The target is a DUF167 domain-containing protein from a Candidatus Aenigmatarchaeota archaeon.

Target sequence: MKVYFMFKPCKTDAAFEIVPQGKLDRKKLIKIILDEFGGKILTDADFLTLIDIGQAKISVSKNNKIMIRGIKEEEKAREVANRIMKHFLH

Starting binder sequence: GEEEEEEEEEEEEDERLYDLIVDALADVLFQADKKQESQLERRAERIVERASKSPRAREILDAMEEEIQSRPPDDEVARLLRRGHDELRARIFQ

Predicted structure:
Amino acid sequence: MKVYFMFKPCKTDAAFEIVPQGKLDRKKLIKIILDEFGGKILTDADFLTLIDIGQAKISVSKNNKIMIRGIKEEEKAREVANRIMKHFLH
Amino acid sequence: GEEEEEEEEEEEEDERLYDLIVDALADVLFQADKKQESQLERRAERIVERASKSPRAREILDAMEEEIQSRPPDDEVARLLRRGHDELRARIFQ
């Protein structure tokens, strides 16, 4: 059973949206992103957390909308998403 | 009733507008971090146009500003958010 699915909201943008199957703990999500990639938080407001992971930037909105920005290839974006979402397997 | 349907549609419109404004802010912050000339993408331009026609956009941006102002005045994150927020607000309300 998949934990999430991923799609490209705009074909001209280097961005992918991650849609978790259930609600995620936002603090745990952010910690996992930092631990997996050694990234740097650029902003940490409730309405928008933006994390630089070197190869991309990951944004998490207040509504738990997750975006991977700066990667054009779906396979590479899915690898990033899988590294994050493996921590929410039951 | 008809009043309940109108409220439900208005609430969905507001939630969608909120998500769009957050997306536009993220786009502005993404571009600024890459040190490129500040030029919103075509998607962000449409978001700005839609927001400029809605009285709810000011309320949404004011709530975001309140959270930004709750941070220490010399906070690096607050400065970045303020810069992006001010740019977005200026484009929406010129």

All structures and binding effects are computed, not measured, and may be mistaken.

The first step makes p.Tyr18Phe, p.Asp33Gly, p.Arg43Lys and p.Arg71Leu in the binder, and the predicted effect on binding is strongly detrimental. In the parent, here the starting design, Tyr18 rests against target Lys62, while Asp33, Arg43 and Arg71 form salt bridges with target Lys57, Asp13 and Asp44, respectively. Two of those binder charges disappear, which may matter, but the variant cannot be placed reliably.

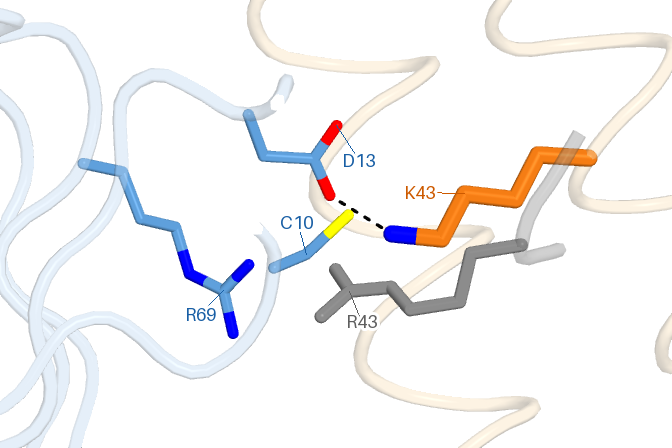
Binder p.Arg43Lys with target Cys10, Asp13 and Arg69; old side chains are gray, new ones orange and target residues blue. Dashes in these pictures mark polar contacts in a single prediction; the discussion ignores those that don't recur across predictions.

Carrying p.Asp23Glu, p.Phe30Tyr, p.Met64Leu and p.Leu80Tyr, the binder is predicted to interact far more weakly than the parent. Originally, Asp23 pairs with target Lys65, and Phe30 lies against target Lys57, Arg69 and Gly70. Met64 touches target Phe47, and Leu80 meets target Leu42 and Thr43. The new binding mode is uncertain, so no substitution can be singled out.

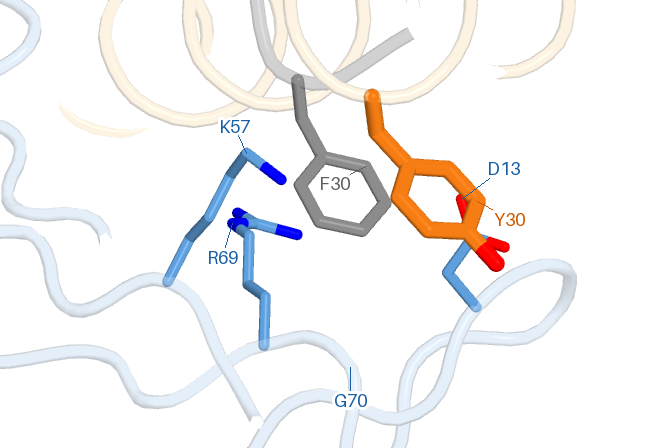
Binder p.Phe30Tyr with target Asp13, Lys57, Arg69 and Gly70.

The binder is changed by p.Tyr18Phe, p.Glu67Gln and p.Arg71Thr, and predicted binding is impaired. The parent's Glu67 lies along target Ala45 to Phe47 and hydrogen-bonds to the backbone of target Asp46, despite their like charges. Glutamine would relieve that repulsion, but threonine probably cannot reach target Asp44, and position 18 loses its hydroxyl. No dependable complex emerges to test these ideas.

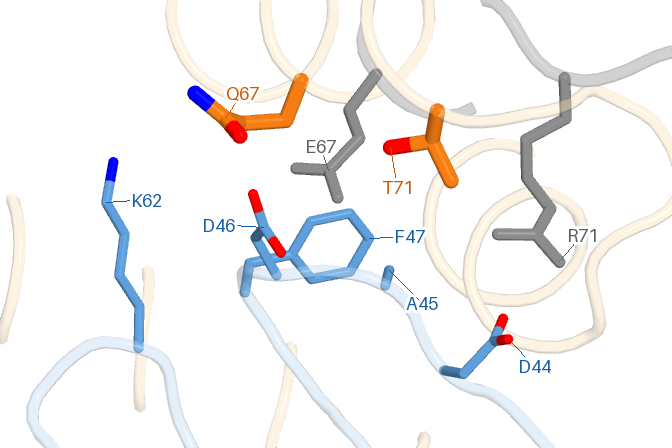
Binder p.Glu67Gln and p.Arg71Thr laid onto the parent's pose, with target Asp44 to Phe47 and Lys62.

The computed effect of p.Asp19Lys and p.Asp33Phe is highly unfavorable. Asp19, on the binder's first helix, hydrogen-bonds to target Asn63 in the parent, and Asp33 pairs with target Lys57. The variant's placement is unresolved, though removing two acids and adding a lysine plausibly suits this lysine-rich surface poorly.

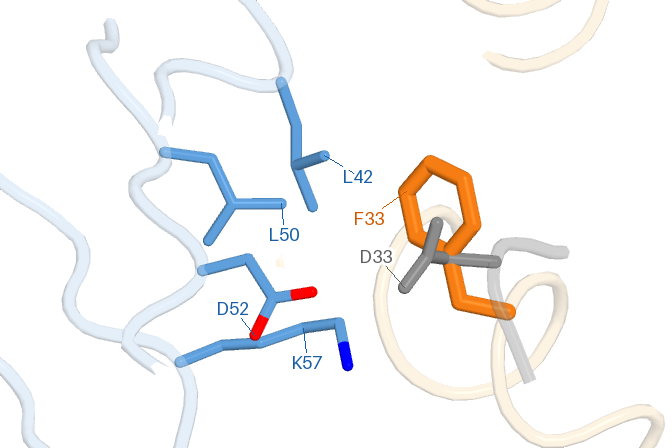
Binder p.Asp33Phe with target Leu42, Leu50, Asp52 and Lys57.

With p.Leu29Arg and p.Glu41Leu, the modelled interaction is much weaker than the parent's. Replacing Glu41 removes a like charge near target Asp13, but replacing Leu29 brings a charge to a position that sat against hydrophobic target Leu50. Burying it could be costly, although the model yields no trustworthy arrangement.

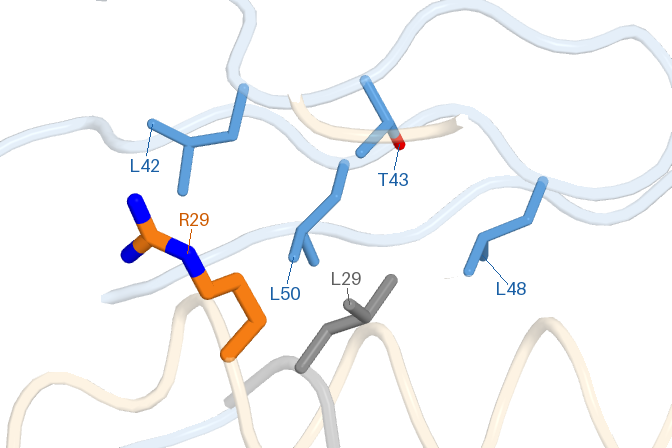
Binder p.Leu29Arg laid onto the parent's pose, with target Leu42, Thr43, Leu48 and Leu50.

Next come p.Glu15Gln, p.Ile68Leu, p.Arg71Leu and p.Leu80Phe, and a large impairment is predicted. Glu15 has no lasting target contact in the parent, whereas Ile68 helps cover target Phe47. Leucine at 71 cannot pair with target Asp44, and phenylalanine adds bulk where Leu80 meets target Leu42. The new contacts remain undetermined.

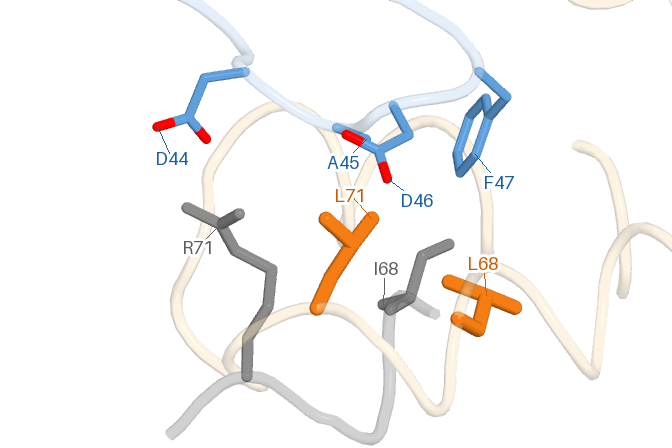
Binder p.Arg71Leu and p.Ile68Leu laid onto the parent's pose, with target Asp44 to Phe47.

The effect of p.Glu15Tyr, p.Leu25Ile, p.Leu29Ile and p.Phe30His is predicted to be detrimental. The parent's Leu25 and Leu29 cover target Phe47, Leu48 and Leu50. Isoleucine branches closer to the backbone and may fit differently, while histidine offers target Lys57 and Arg69 a smaller, more polar ring. The variant's orientation is too uncertain to check either idea.

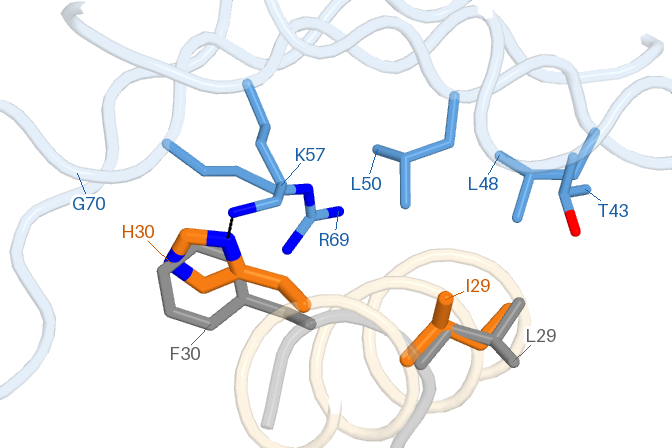
Binder p.Phe30His and p.Leu29Ile with target Thr43, Leu48, Leu50, Lys57, Arg69 and Gly70.

Bearing p.Asp27Pro and p.Arg71His, the binder is expected to hold the target less well than the parent does. The original residues form salt bridges with target Arg69 and Asp44, respectively. Proline may also distort the first helix, and histidine is shorter and mostly uncharged. The complex is again poorly defined.

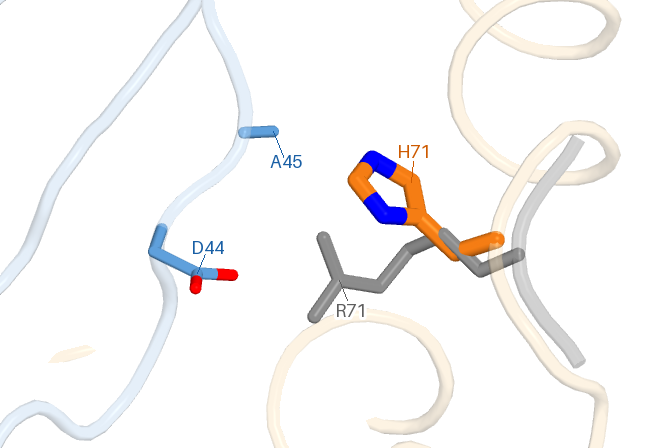
Binder p.Arg71His laid onto the parent's pose, with target Asp44 and Ala45.

The binder receives p.Ala26Phe, p.Asp33Tyr, p.Met64Leu and p.Val77Tyr, and computed binding falls sharply. Ala26 and Val77 are small residues set against target Leu48 and Thr43, so rings there may crowd the interface. Position 33 also loses its charge beside target Lys57. Without a credible structure, the cause stays open.

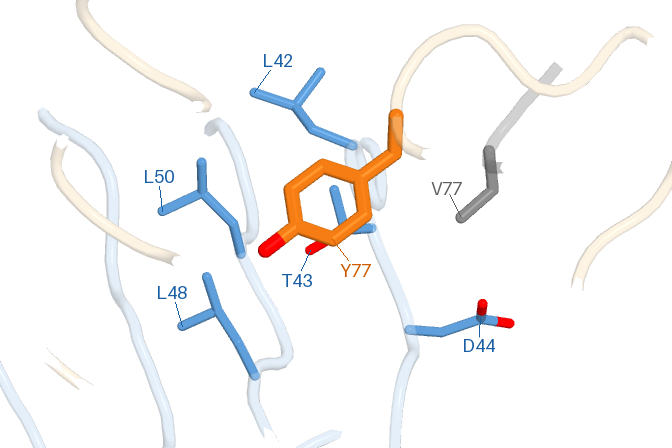
Binder p.Val77Tyr laid onto the parent's pose, with target Leu42 to Asp44, Leu48 and Leu50.

The modelled effect of p.Leu25Val, p.Leu29Lys and p.Arg43Lys is severely detrimental. Valine shortens the side chain covering target Phe47 and Leu48, and lysine at 29 puts charge near target Leu50. Position 43 stays positive, so poorer hydrophobic packing is a plausible cause, though the variant has no reliable placement.

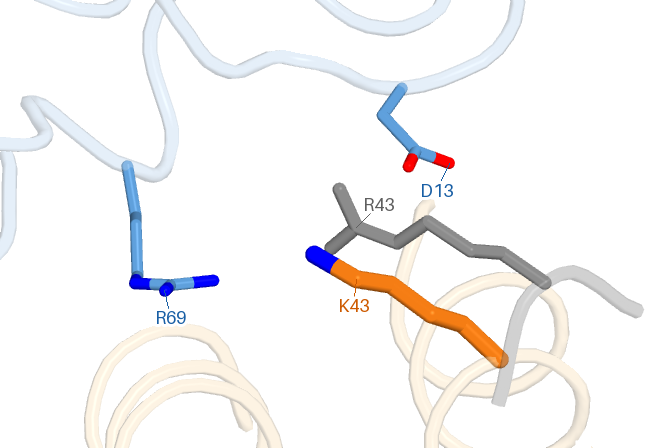
Binder p.Arg43Lys laid onto the parent's pose, with target Asp13 and Arg69.

Carrying p.Glu15Arg, p.Leu25His, p.Leu29Val and p.Glu41Asp, the binder has a far weaker predicted interaction than the parent. One leucine facing the target's hydrophobic patch becomes polar and the other shrinks, while position 41 stays acidic near target Asp13. The docking is uncertain, but the result fits a need for both leucines.

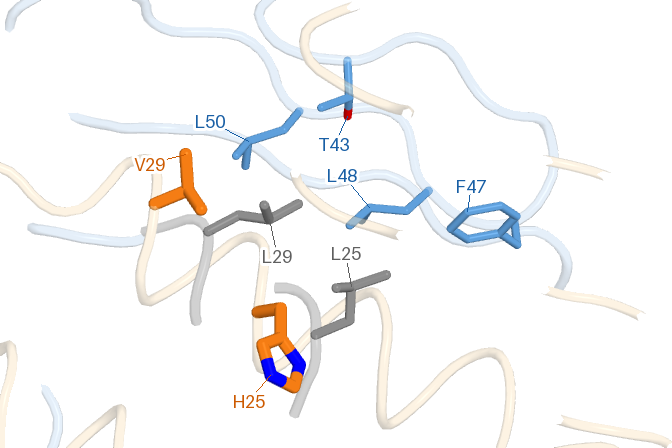
Binder p.Leu25His and p.Leu29Val laid onto the parent's pose, with target Thr43, Phe47, Leu48 and Leu50.

The binder is changed by p.Lys53Gly and p.Val77Pro, and predicted binding is enhanced. Position 53, in a loop, makes no lasting target contact either way. Pro77 keeps valine's contact with target Thr43 and adds a backbone hydrogen bond to it, perhaps by steadying the start of the fourth helix. Binder Arg71 trades its salt bridge with target Asp44 for a hydrogen bond to that residue's backbone, and binder Leu80 leaves target Thr43. This variant becomes the parent.

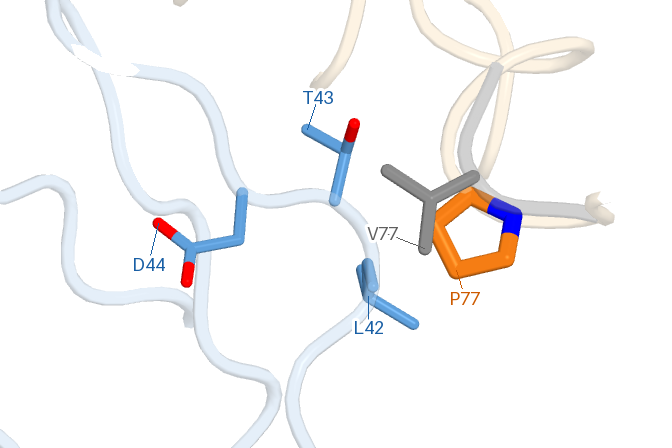
Binder p.Val77Pro with target Leu42, Thr43 and Asp44.

The effect of p.Lys34Glu, p.Ala44Val and p.Leu80Arg is predicted to be favorable. Lys34 had no steady partner, but Glu34 pairs with target Lys57 as binder Asp33 gives up that salt bridge. Arg80 reaches target Thr43 as well as Leu42, position 44 remains out of contact, and Pro77 loses its hydrogen bond. Charge reversal near target Lys57 may help, though it is not tested alone. All three substitutions carry forward.

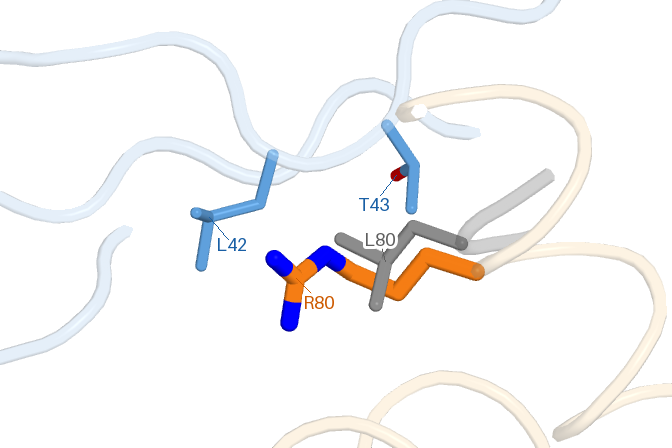
Binder p.Leu80Arg with target Leu42 and Thr43.

With p.Phe30Trp and p.Glu67Met, the computed interaction is much weaker than the parent's. Trp30 touches the same target residues as phenylalanine. Met67 stays against target Asp46 and Phe47 but loses target Ala45 and the backbone hydrogen bond, a possible cost. Elsewhere, binder Pro77 regains its hydrogen bond to target Thr43, while binder Arg80 loses contact with that residue.

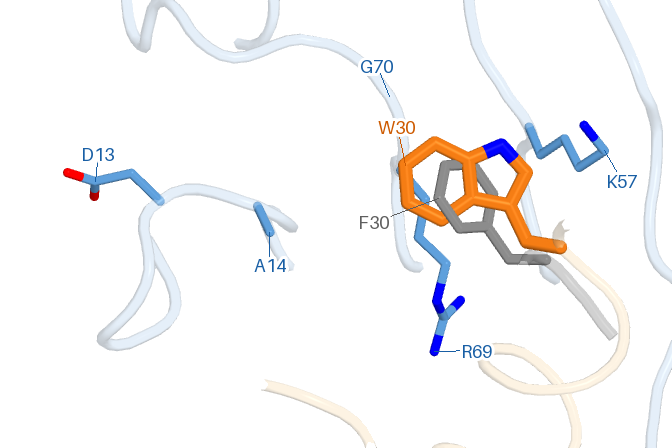
Binder p.Phe30Trp with target Asp13, Ala14, Lys57, Arg69 and Gly70.

The binder takes p.Asp27Glu and p.Glu67Asp, and impairment is predicted. Glu27 keeps the salt bridge with target Arg69 and adds packing there. The shorter Asp67 retains its hydrogen bond but loses target Ala45, which binder Arg71 now touches while also pairing with target Asp46. These contacts do not readily explain the decline.

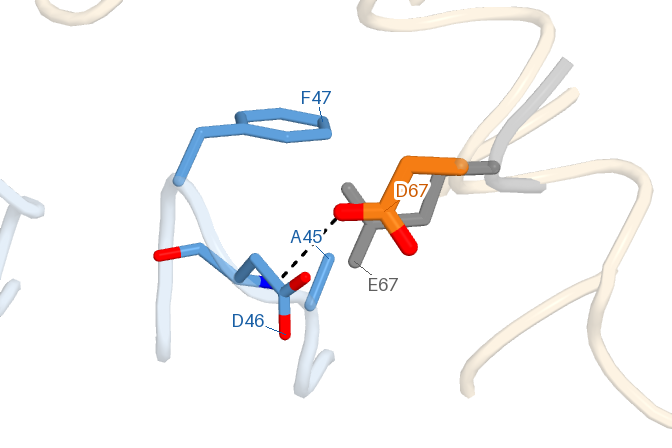
Binder p.Glu67Asp with target Ala45, Asp46 and Phe47.

The predicted effect of p.Glu5Gly, p.Phe30Tyr, p.Asp33Glu and p.Glu76Pro is favorable. Tyr30 and Glu33 keep their predecessors' contacts around target Lys57, and positions 5 and 76 have no steady partners. Binder Arg43 and Arg46 gain salt bridges with target Asp13, which may explain the improvement, while binder Arg80 slips off target Thr43. All four substitutions are kept. Since p.Phe30Tyr also appears in the second step, its accompanying changes evidently matter.

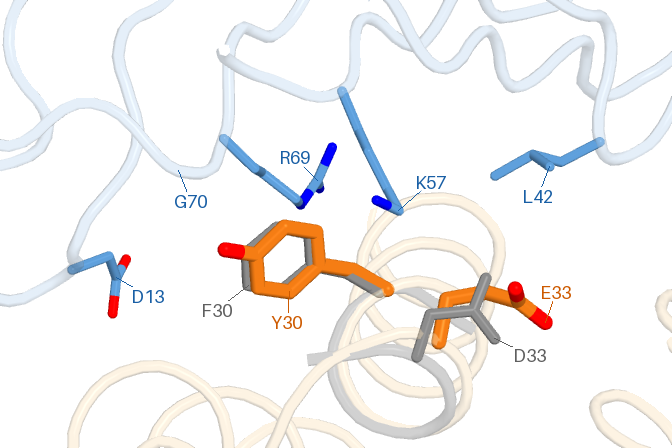
Binder p.Phe30Tyr and p.Asp33Glu with target Asp13, Leu42, Lys57, Arg69 and Gly70.

That variant is the best overall, with a confidently modelled interface and far better predicted binding than the start.

Final binder sequence: GEEEGEEEEEEEEDERLYDLIVDALADVLYQAEEKQESQLERRVERIVERASGSPRAREILDAMEEEIQSRPPDDPPARRLRRGHDELRARIFQ

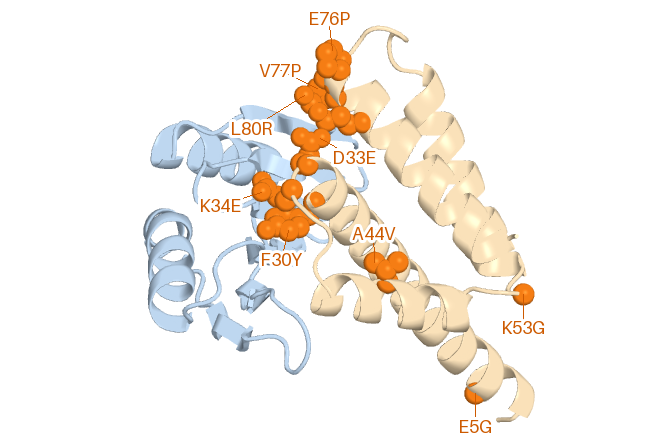
The final complex, with the target pale blue, the binder pale orange and side chains that differ from the start as orange spheres.

The predictions favor a hydrophobic center: binder Val22, Leu25 and a small Ala26 on target Leu48, with binder Leu25, Met64, Ile68 and Leu81 around target Phe47. Binder Leu29 and a compact Pro77 meet target Thr43, and binder Arg80 hydrogen-bonds to the backbone of target Leu42.

Around this center they favor complementary charge. Acids at binder positions 23, 27 and 34 pair with target Lys65, Arg69 and Lys57, respectively, and arginines at 43 and 46 pair with target Asp13. Binder position 30 suits phenylalanine or tyrosine, with an acid at 33. Binder Glu67 and Arg71 supply long polar side chains that reach the backbone of target Asp46 and Asp44.

Changes to avoid in the binder include replacing Leu25, Leu29, Glu67 or Arg71, adding rings at 26, 77 or 80, and removing the acid at 33. Each is tested only alongside other substitutions, so these cautions are inferences.